The target is a MerR family transcriptional regulator from *Clostridioides difficile*, and the chain used here may be only one domain of it. MerR proteins are bacterial regulators that bind DNA.

Target sequence: MEKQYFTTGEFAKLCGISKQTLIFYDKIGIFSPEYKDKNNYRYYSVYQYDTLDILQSLREIGMSLEEIKEYIQNRTPQLCVKMLKEEEKKIREKIKN

The binder is an antibody Fv, a heavy and a light variable domain, written here with the prefixes H: and L:. Residues are numbered sequentially along each chain, so the numbers may differ from standard antibody schemes.

Starting design: VH: EVQLVESGGGLVQPGGSLRLSCAASGFDLYKSEMHWVRQAPGKGLEWVASIYPLFSYSSYADSVKGRFTISADTSKNTAYLQMNSLRAEDTAVYYCARERRYYLEYWGQGTLVTVSS VL: DIQMTQSPSSLSASVGDRVTITCRASQSILNLLAWYQQKPGKAPKLLIYSAIILQSGVPSRFSGSRSGTDFTLTISSLQPEDFATYYCQQSFSLLRTFGQGTKVEIK

Computed backbone of the complex, before any changes:
């Protein structure tokens, strides 16, 4: 198995965002690392890349961070990922037009 | 209906301090991200700082980090910018702005800060 | 920091001309870009958000477009009231940054 986890800096670079953004998203509860070690270092898995990509697409369609947080907190993880992908598809068609 | 009124600008000597206020009305400052943006005479816009009280979060441009502190008093619906160790290059009109969905939709009229001997 | 490179720094045009202003981001910022108009002695005014969407009350002669990290503001038929300085601003980062501005002068 290739690298299982990414540090905050590695994951930020992979996703094209800042480390400060990832730390902020964790602090406000909209996107958190899969685990933190004894020294509170954050570790993200490869599976979280798609989730973050969907979250950023919701920002693109104009959902506020507060709205994203409320949406995520009121849904199961599986349903939330499915619904986020459906909203992304819908908005991509809106922007194309 | 949404209004932002900046105050507290003036003339100050280098190394001095000044506190700017942004009195907000027509919306709940607690649930809003507020920004300070400055503009030196004849120059472009420069983002300075932001605060989002709901998320207990603030951020600063590198040019002011360590010298400026943004804060909010949600009971007075007012944001503040405490400016310490002022330099001549801090001379500018300071605008407060309310972000809505990532963009600065509402702006105050600005308050002038002049840092000069 | 995400650098926003705006061009031209200034231009002169006649009423009725088509004017194009460009803004390039130093990295991907998705569509999280705004255009502001600032008239002398006034606060900036939001014109376009999400790269292409007109703010309410903005005349339809204004339009925005995006190609990758290149963003464009177009005024299809310049009017006397469009004399102003125009700024792009990215909202992808918590640390917002503005372009340096484009001053539009009407002959």
């Amino acid at each position: 198995m290739e690298k299982q986890y990414f540090t905050t800096g590695e994951f930020a670079k992979l996703c094209g965002i800042s480390k400060q953004t990832l730390i902020f998203y964790d602090k406000i509860g909209i996107f958190s690392p899969e685990y933190k070690d004894k020294n509170n270092y954050r570790y993200y898995s490869v599976y979280q890349y798609d989730t973050l990509d969907i979250l950023q697409s919701l920002r693109e369609i104009g959902m506020s961070l507060e709205e994203i947080k409320e949406y995520i907190q009121n849904r199961t993880p599986q349903l939330c990922v499915k619904m986020l992908k459906e909203e992304e598809k819908k908005i991509r068609e809106k922007i194309k037009n | 209906e949404v209004q932002l009124v900046e105050s507290g600008g003036g003339l100050v000597q280098p190394g001095g301090s000044l506190r700017l206020s942004c009195a907000a009305s027509g919306f709940d400052l607690y649930k809003s991200e507020m920004h300070w943006v400055r503009q030196a005479p004849g120059k472009g816009l420069e983002w300075v700082a932001s605060i989002y009280p709901l998320f207990s979060y603030s951020s600063y441009a590198d040019s002011v980090k360590g010298r400026f502190t943004i804060s909010a008093d949600t009971s007075k619906n007012t944001a503040y910018l405490q400016m310490n160790s002022l330099r001549a290059e801090d001379t500018a009109v300071y605008y407060c702005a309310r972000e809505r969905r990532y963009y600065l939709e509402y702006w105050g009229q600005g308050t002038l800060v002049t840092v000069s001997s | 920091d995400i650098q926003m490179t705006q061009s031209p720094s200034s231009l002169s045009a006649s009423v009725g001309d088509r004017v194009t202003i460009t803004c390039r981001a130093s990295q991907s910022i998705l569509n999280l870009l705004a255009w502001y108009q600032q008239k002398p002695g006034k606060a900036p005014k939001l014109l376009i958000y999400s790269a292409i969407i007109l703010q309410s009350g903005v005349p339809s002669r204004f339009s925005g477009s995006r190609s990758g990290t290149d963003f464009t503001l177009t005024i299809s038929s310049l009017q006397p009231e469009d004399f102003a300085t125009y700024y792009c601003q990215q909202s992808f980062s918590l640390l917002r940054t503005f372009g340096q501005g484009t001053k539009v002068e009407i002959k």

Both the structures and the binding effects described below were computed, and none was measured in a laboratory.

The site was mostly helical, with two loops, G16 to S18 and G62 to S64. It mixed apolar residues (I17, I23, F24, I28, L65) with acids (D53, E60, E66, E67) and bases (K27, R59, K69, K94). In the starting model, the heavy chain covered F24, I28 and L65 with H:F55 and H:Y57, while H:Y102 lay over R59 to L65 and H:R101 paired with E67. The light chain held the E60 side through L:L30, L:N31 and L:R66, and reached I17, Q20 and F24 with L:F92 and L:L94. Each step below was compared with the best design so far, called the reference.

## Step 1: L:S50T

The edit L:S50T, in CDR-L2, was predicted to impair binding, so the reference stayed as it was. S50 had no lasting contact with the target. The model of the T50 variant was too uncertain to read contacts from. Threonine is only one methyl group larger than serine, and nothing in the contacts explained the loss.

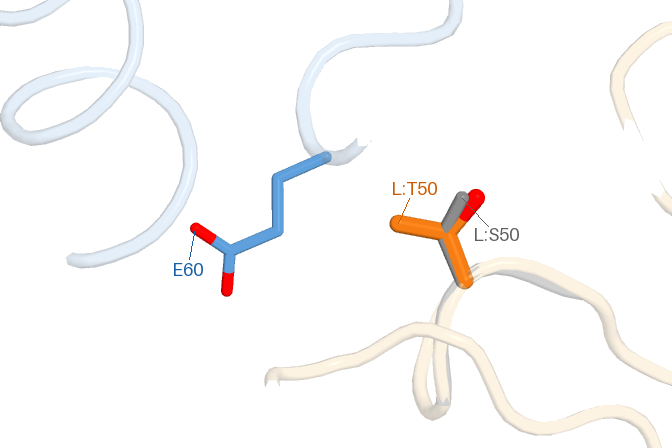
L:S50T near target residue E60, laid onto the earlier design's pose, with the old side chain in gray, the new one in orange and the target in blue. The close-ups each come from a single predicted structure, whose polar contacts are dashed; the text goes by what most predictions agree on, which may be fewer bonds.

## Step 2: L:L30N

In CDR-L1, the edit L:L30N was a predicted loss, and it was not kept. L30 had lain against Q56 and E60, an apolar side chain beside one polar and one acidic residue. Asparagine is polar but uncharged, so it may have given up leucine's apolar contact without offering E60 an opposite charge. That is only an inference, because the variant had no dependable pose.

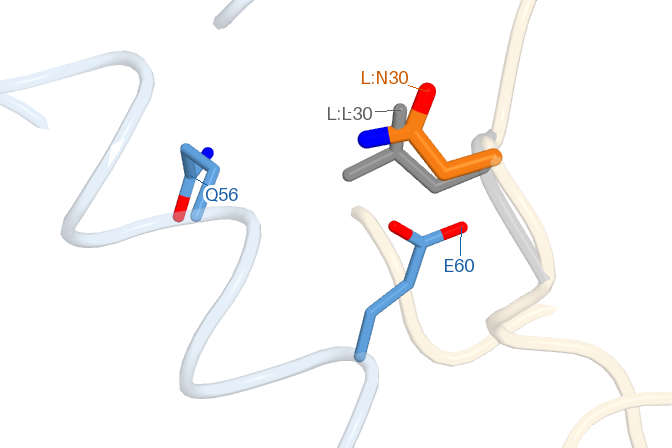
L:L30N beside target residues Q56 and E60, laid onto the earlier design's pose.

## Step 3: L:L30T/L32P

Two CDR-L1 edits, L:L30T and L:L32P, were made together, and the pair was predicted to bind worse. The reference did not change. L30 had touched Q56 and E60, and L32 had touched R59. Both replacements are smaller than leucine, so contact may have been lost at either position. The placement was again unreliable, and the step could not say which edit did the harm.

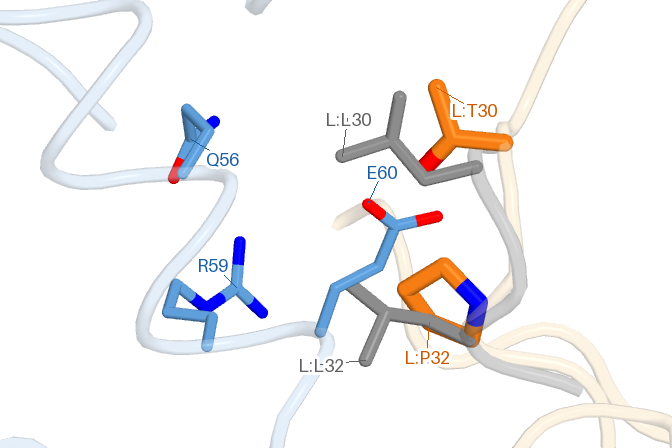
L:L30T and L:L32P near target residues Q56, R59 and E60, laid onto the earlier design's pose.

## Step 4: L:L30F

The edit L:L30F was also predicted to be harmful, and it was dropped. Phenylalanine kept the apolar character of L30 and added bulk and an aromatic ring. Next to Q56 and E60, that brought no charge to match the glutamate, which may be part of the reason. The variant's pose was too uncertain to show what became of the old contacts.

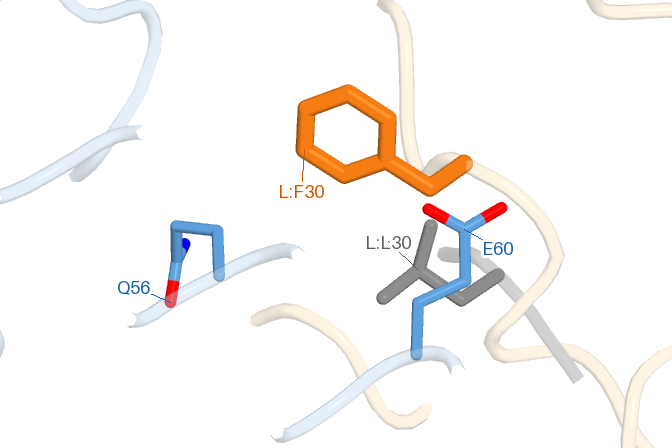
L:L30F beside target residues Q56 and E60.

## Step 5: H:F55Y/Y57F

This step paired two CDR-H2 edits, H:F55Y and H:Y57F, which in effect moved a hydroxyl from position 57 to position 55. Together they were predicted to improve binding by a large margin, and both were carried into the new reference.

F55 had covered F24, I28, L65 and E66. Y55 kept I28 and formed hydrogen bonds with E66 and K69. At position 57, tyrosine had touched only F24, while F57 lay against I23, F24 and the side chain of K27. A plausible reading is that the hydroxyl suited the polar pair E66 and K69, while the plain ring suited the more apolar patch. Neighbors shifted too: H:Y52 took up F24, the backbone of H:Y60 bonded to Q20, H:Y102 added a bond to the backbone of L65, and H:L54 let go of E66. The two edits were not separated, so neither can claim the gain.

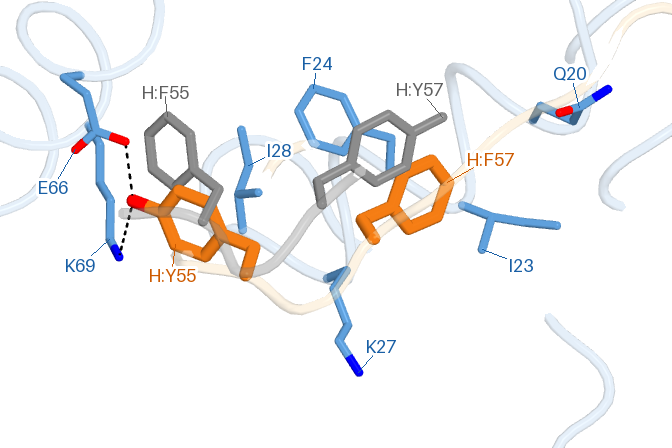
H:F55Y and H:Y57F among target residues Q20, I23, F24, K27, I28, E66 and K69.

## Step 6: H:S56D/L:L30R

One edit fell on each chain: H:S56D in CDR-H2 and L:L30R in CDR-L1. The pair was a clear predicted gain, and both edits joined the reference.

Position 56 made only slight contact with K27, before and after. The visible change was at position 30. R30 still lay along Q56 and E60, but it also formed salt bridges with D53 and E60 and a hydrogen bond with S57. A positive side chain between two acids is a natural match, and that probably helped. Some contacts of L:F92 and L:S93 were lost. As the edits arrived together, a contribution from D56 cannot be ruled out.

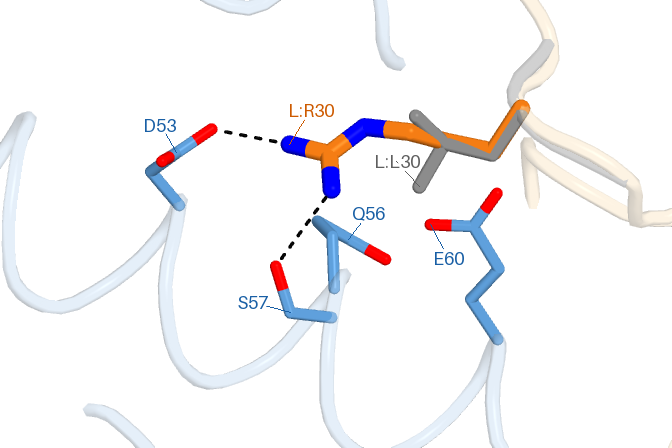
L:L30R with target residues D53, Q56, S57 and E60, with the old binder laid onto the new pose.

## Step 7: L:L94K

The edit L:L94K, in CDR-L3, was predicted to be harmless: binding came out about the same, and the reference kept L94. Leucine had touched Q20, T21 and F24, with a backbone hydrogen bond to T21. K94 kept that bond and the contacts with T21 and F24, but not Q20. Losses nearby included the H:Y60 backbone bond to Q20, and L:R96 came close to R59, which has the same charge. The main contacts survived, which may be why little changed.

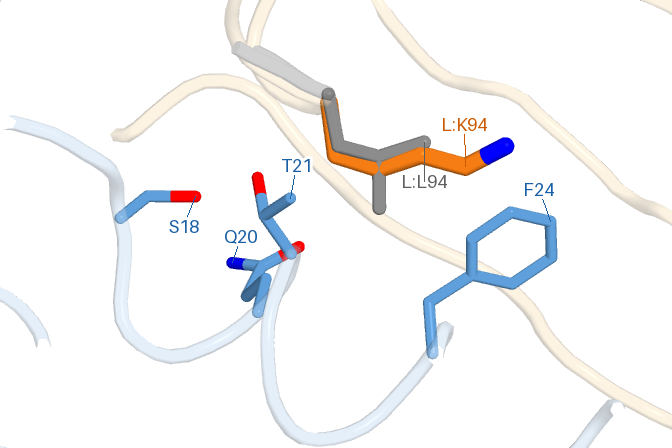
L:L94K near target residues S18, Q20, T21 and F24.

## Step 8: H:F57E

The edit H:F57E replaced an aromatic ring in CDR-H2 with an acid. It left predicted binding about level, and F57 stayed in the reference. F57 had covered I23, F24 and K27. E57 lost I23 but kept F24 and K27, and gained a salt bridge with K27. The new charge pairing may have offset the lost apolar contact, along with smaller losses at H:Y60, L:Q27 and L:S93.

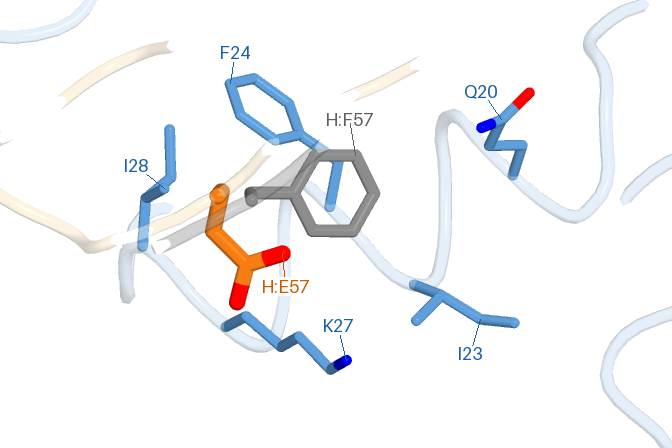
H:F57E among target residues Q20, I23, F24, K27 and I28.

## Step 9: L:F92L

No real change was predicted for the edit L:F92L in CDR-L3, and the reference was left alone. F92 had rested on I17 and Q56, with its backbone bonded to R59. L92 made the same contacts. Both side chains are apolar, so either could plausibly serve beside I17, and the backbone bond did not depend on the side chain's identity.

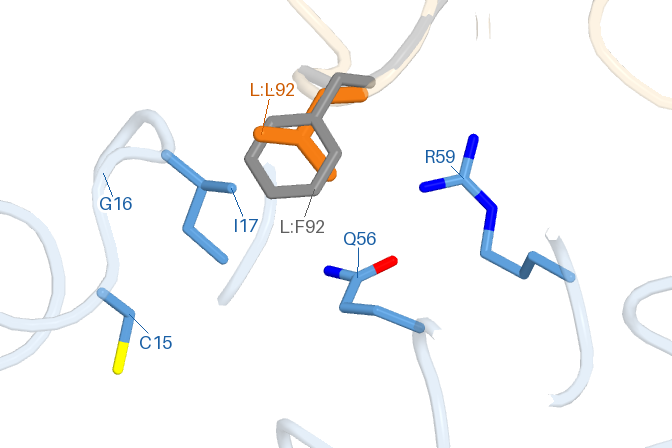
L:F92L near target residues C15, G16, I17, Q56 and R59.

## Step 10: H:Y102M

The edit H:Y102M, in CDR-H3, was predicted to impair binding severely, and it was rejected. Y102 had covered R59, M63, S64 and L65, and its side chain had bonded to the backbones of M63 and L65. M102 kept only R59 and L65. Methionine is apolar and flexible but has no hydroxyl, so losing both hydrogen bonds is a likely part of the cost. The light chain changed as well: L:N31 lost its side-chain bond to the backbone of E60, and L:R66 lost its salt bridge with E60.

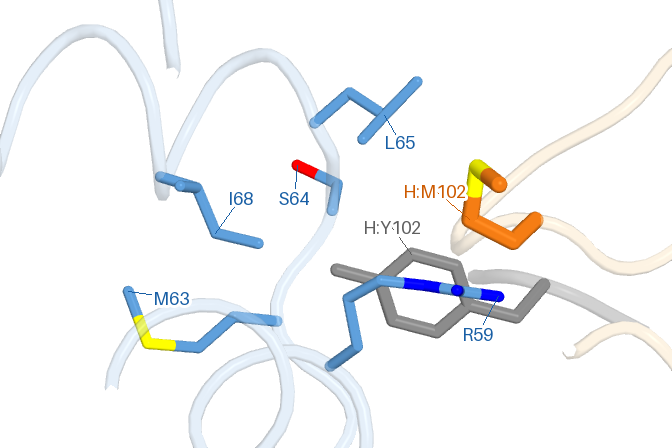
H:Y102M near target residues R59, M63, S64, L65 and I68.

## Step 11: L:L95G

The edit L:L95G removed a whole side chain from CDR-L3, yet predicted binding held about steady. The reference kept L95. Leucine had touched S18 and Q20, while G95 had no lasting contact. Two small contacts appeared elsewhere, from the H:D56 backbone to K27 and from L:S93 to I17. An apolar side chain beside two polar residues may have been adding little.

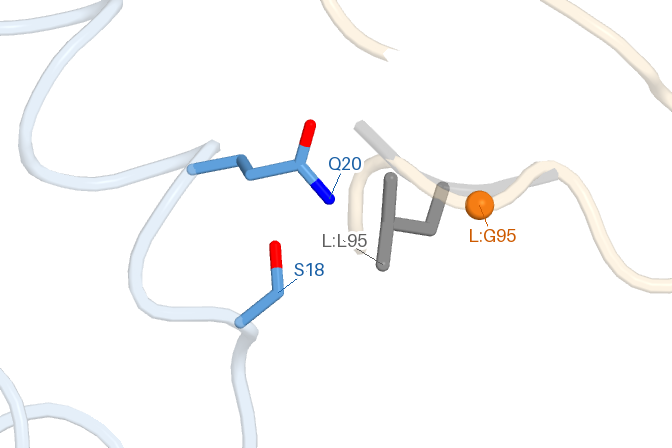
L:L95G near target residues S18 and Q20.

## Step 12: L:S93D

With the edit L:S93D, also in CDR-L3, the design was predicted to bind better. The gain was plain, and D93 entered the reference. S93 had already bonded to S18, through both its side chain and its backbone, and to T21. D93 kept all of these and also lay against I17 and S18. Aspartate is larger than serine and still polar, so it may have filled more space without giving up the hydrogen bonds.

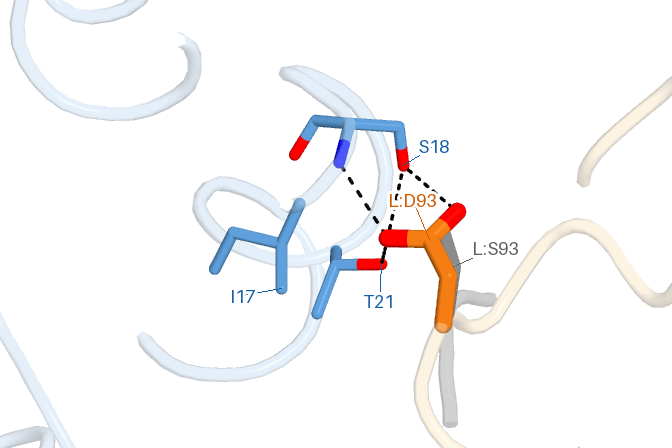
L:S93D near target residues I17, S18 and T21.

## Step 13: H:Y102L/L:N31H

Here the edits were H:Y102L in CDR-H3 and L:N31H in CDR-L1. Together they were a large predicted loss, and neither was kept. L102 touched only R59, losing M63, S64, L65 and both backbone-directed hydrogen bonds. H31 kept its own backbone bond to E60, and its side chain now bonded to the side chain of E60 instead of its backbone. The salt bridge from L:R66 to E60 disappeared. Leucine, being apolar, cannot replace the tyrosine's hydrogen bonds, which may account for much of the loss, though the share due to H31 is unknown.

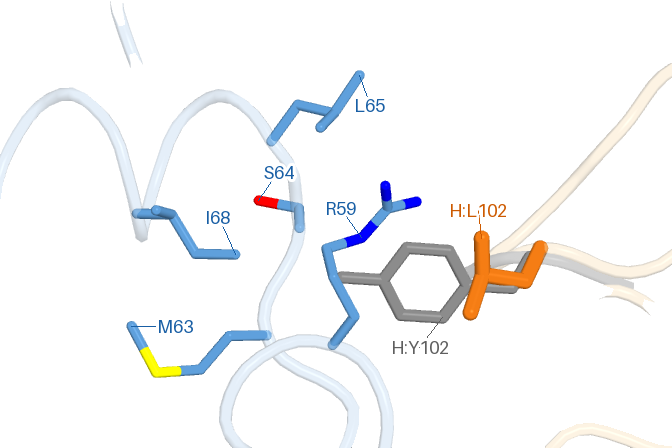
H:Y102L near target residues R59, M63, S64, L65 and I68.

## Step 14: L:Y49S/I53L

The edits L:Y49S, in the framework, and L:I53L, in CDR-L2, were predicted to be harmless together, and the reference stayed put. Position 49 had no lasting contact with either residue. Isoleucine and leucine at position 53 both lay against K94. Little of the interface changed, in keeping with the flat result.

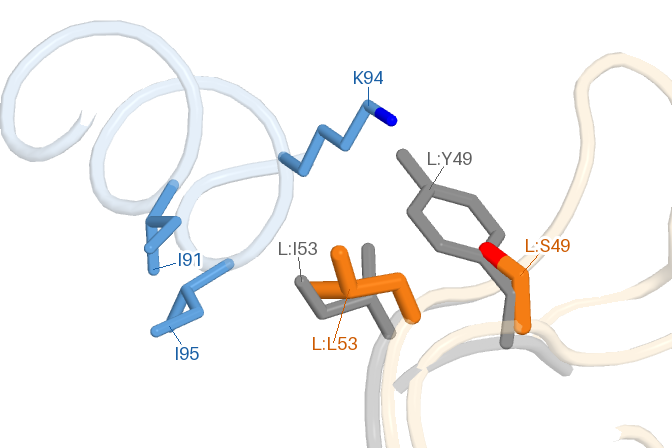
L:I53L and L:Y49S near target residues I91, K94 and I95.

## Step 15: H:Y102W/L:N31D

The last pair was H:Y102W and L:N31D. It was predicted to bind worse, and the reference was retained. W102 kept R59, S64 and L65 and the bond to the backbone of M63, but lost contact with M63 itself and the bond to L65. D31 kept its backbone bond to E60 but placed a negative charge near that acid. Like charges repel, so this may have added to the harm, but the two effects were not separated.

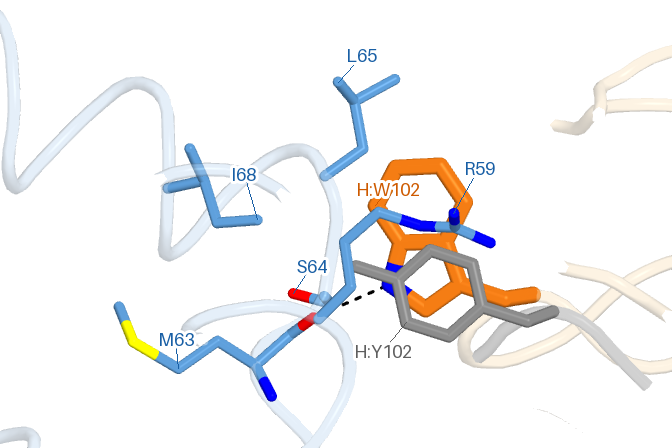
H:Y102W near target residues R59, M63, S64, L65 and I68.

## The final design

The best design was the reference set at step 12. It carried H:F55Y, H:S56D, H:Y57F, L:L30R and L:S93D, and was predicted to bind far better than the start.

Final design: VH: EVQLVESGGGLVQPGGSLRLSCAASGFDLYKSEMHWVRQAPGKGLEWVASIYPLYDFSSYADSVKGRFTISADTSKNTAYLQMNSLRAEDTAVYYCARERRYYLEYWGQGTLVTVSS VL: DIQMTQSPSSLSASVGDRVTITCRASQSIRNLLAWYQQKPGKAPKLLIYSAIILQSGVPSRFSGSRSGTDFTLTISSLQPEDFATYYCQQSFDLLRTFGQGTKVEIK

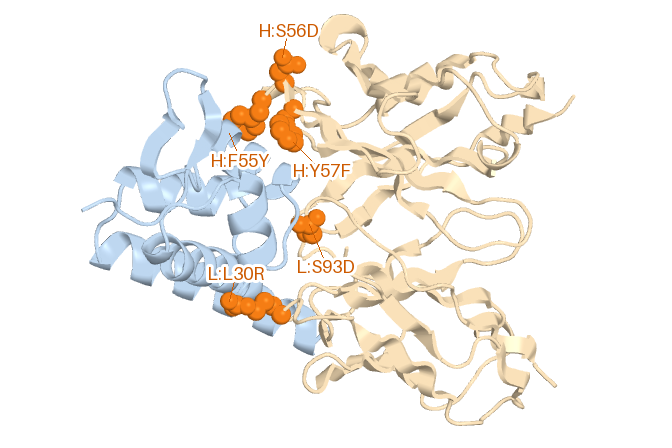
The whole final complex, with the target in pale blue, the binder in pale orange and the side chains that differ from the start as orange spheres.

## What this target wants from a binder

The predictions favored a tyrosine at H:102, able to cover R59 to L65 and bond to the backbones of M63 and L65. Methionine alone did badly there, and leucine and tryptophan also lost, though each came with an edit at L:31. That leaves L:31 itself untested, but an acid facing E60 looks like a poor bet.

At L:30, near D53 and E60, they favored a positive side chain. Asparagine and phenylalanine each lost alone, and threonine lost alongside L:L32P. Arginine gained, but only together with H:S56D.

In CDR-H2, the favored pattern was tyrosine at H:55, near E66 and K69, and phenylalanine at H:57, over I23 and F24. This pair was tested only as a unit, and glutamate at H:57 later did about as well, probably by pairing with K27. At L:93, a polar side chain that reaches S18 and T21 was favored, with aspartate ahead of serine.

Other positions were more forgiving: L:92 accepted phenylalanine or leucine, L:94 accepted leucine or lysine, and L:95 accepted even glycine. L:50 is a caution, since a tiny edit there was predicted to cost binding with no visible cause. Overall, the predictions advise against giving up the hydrogen bonds of H:Y102, or leaving the acids near L:30 without a positive partner.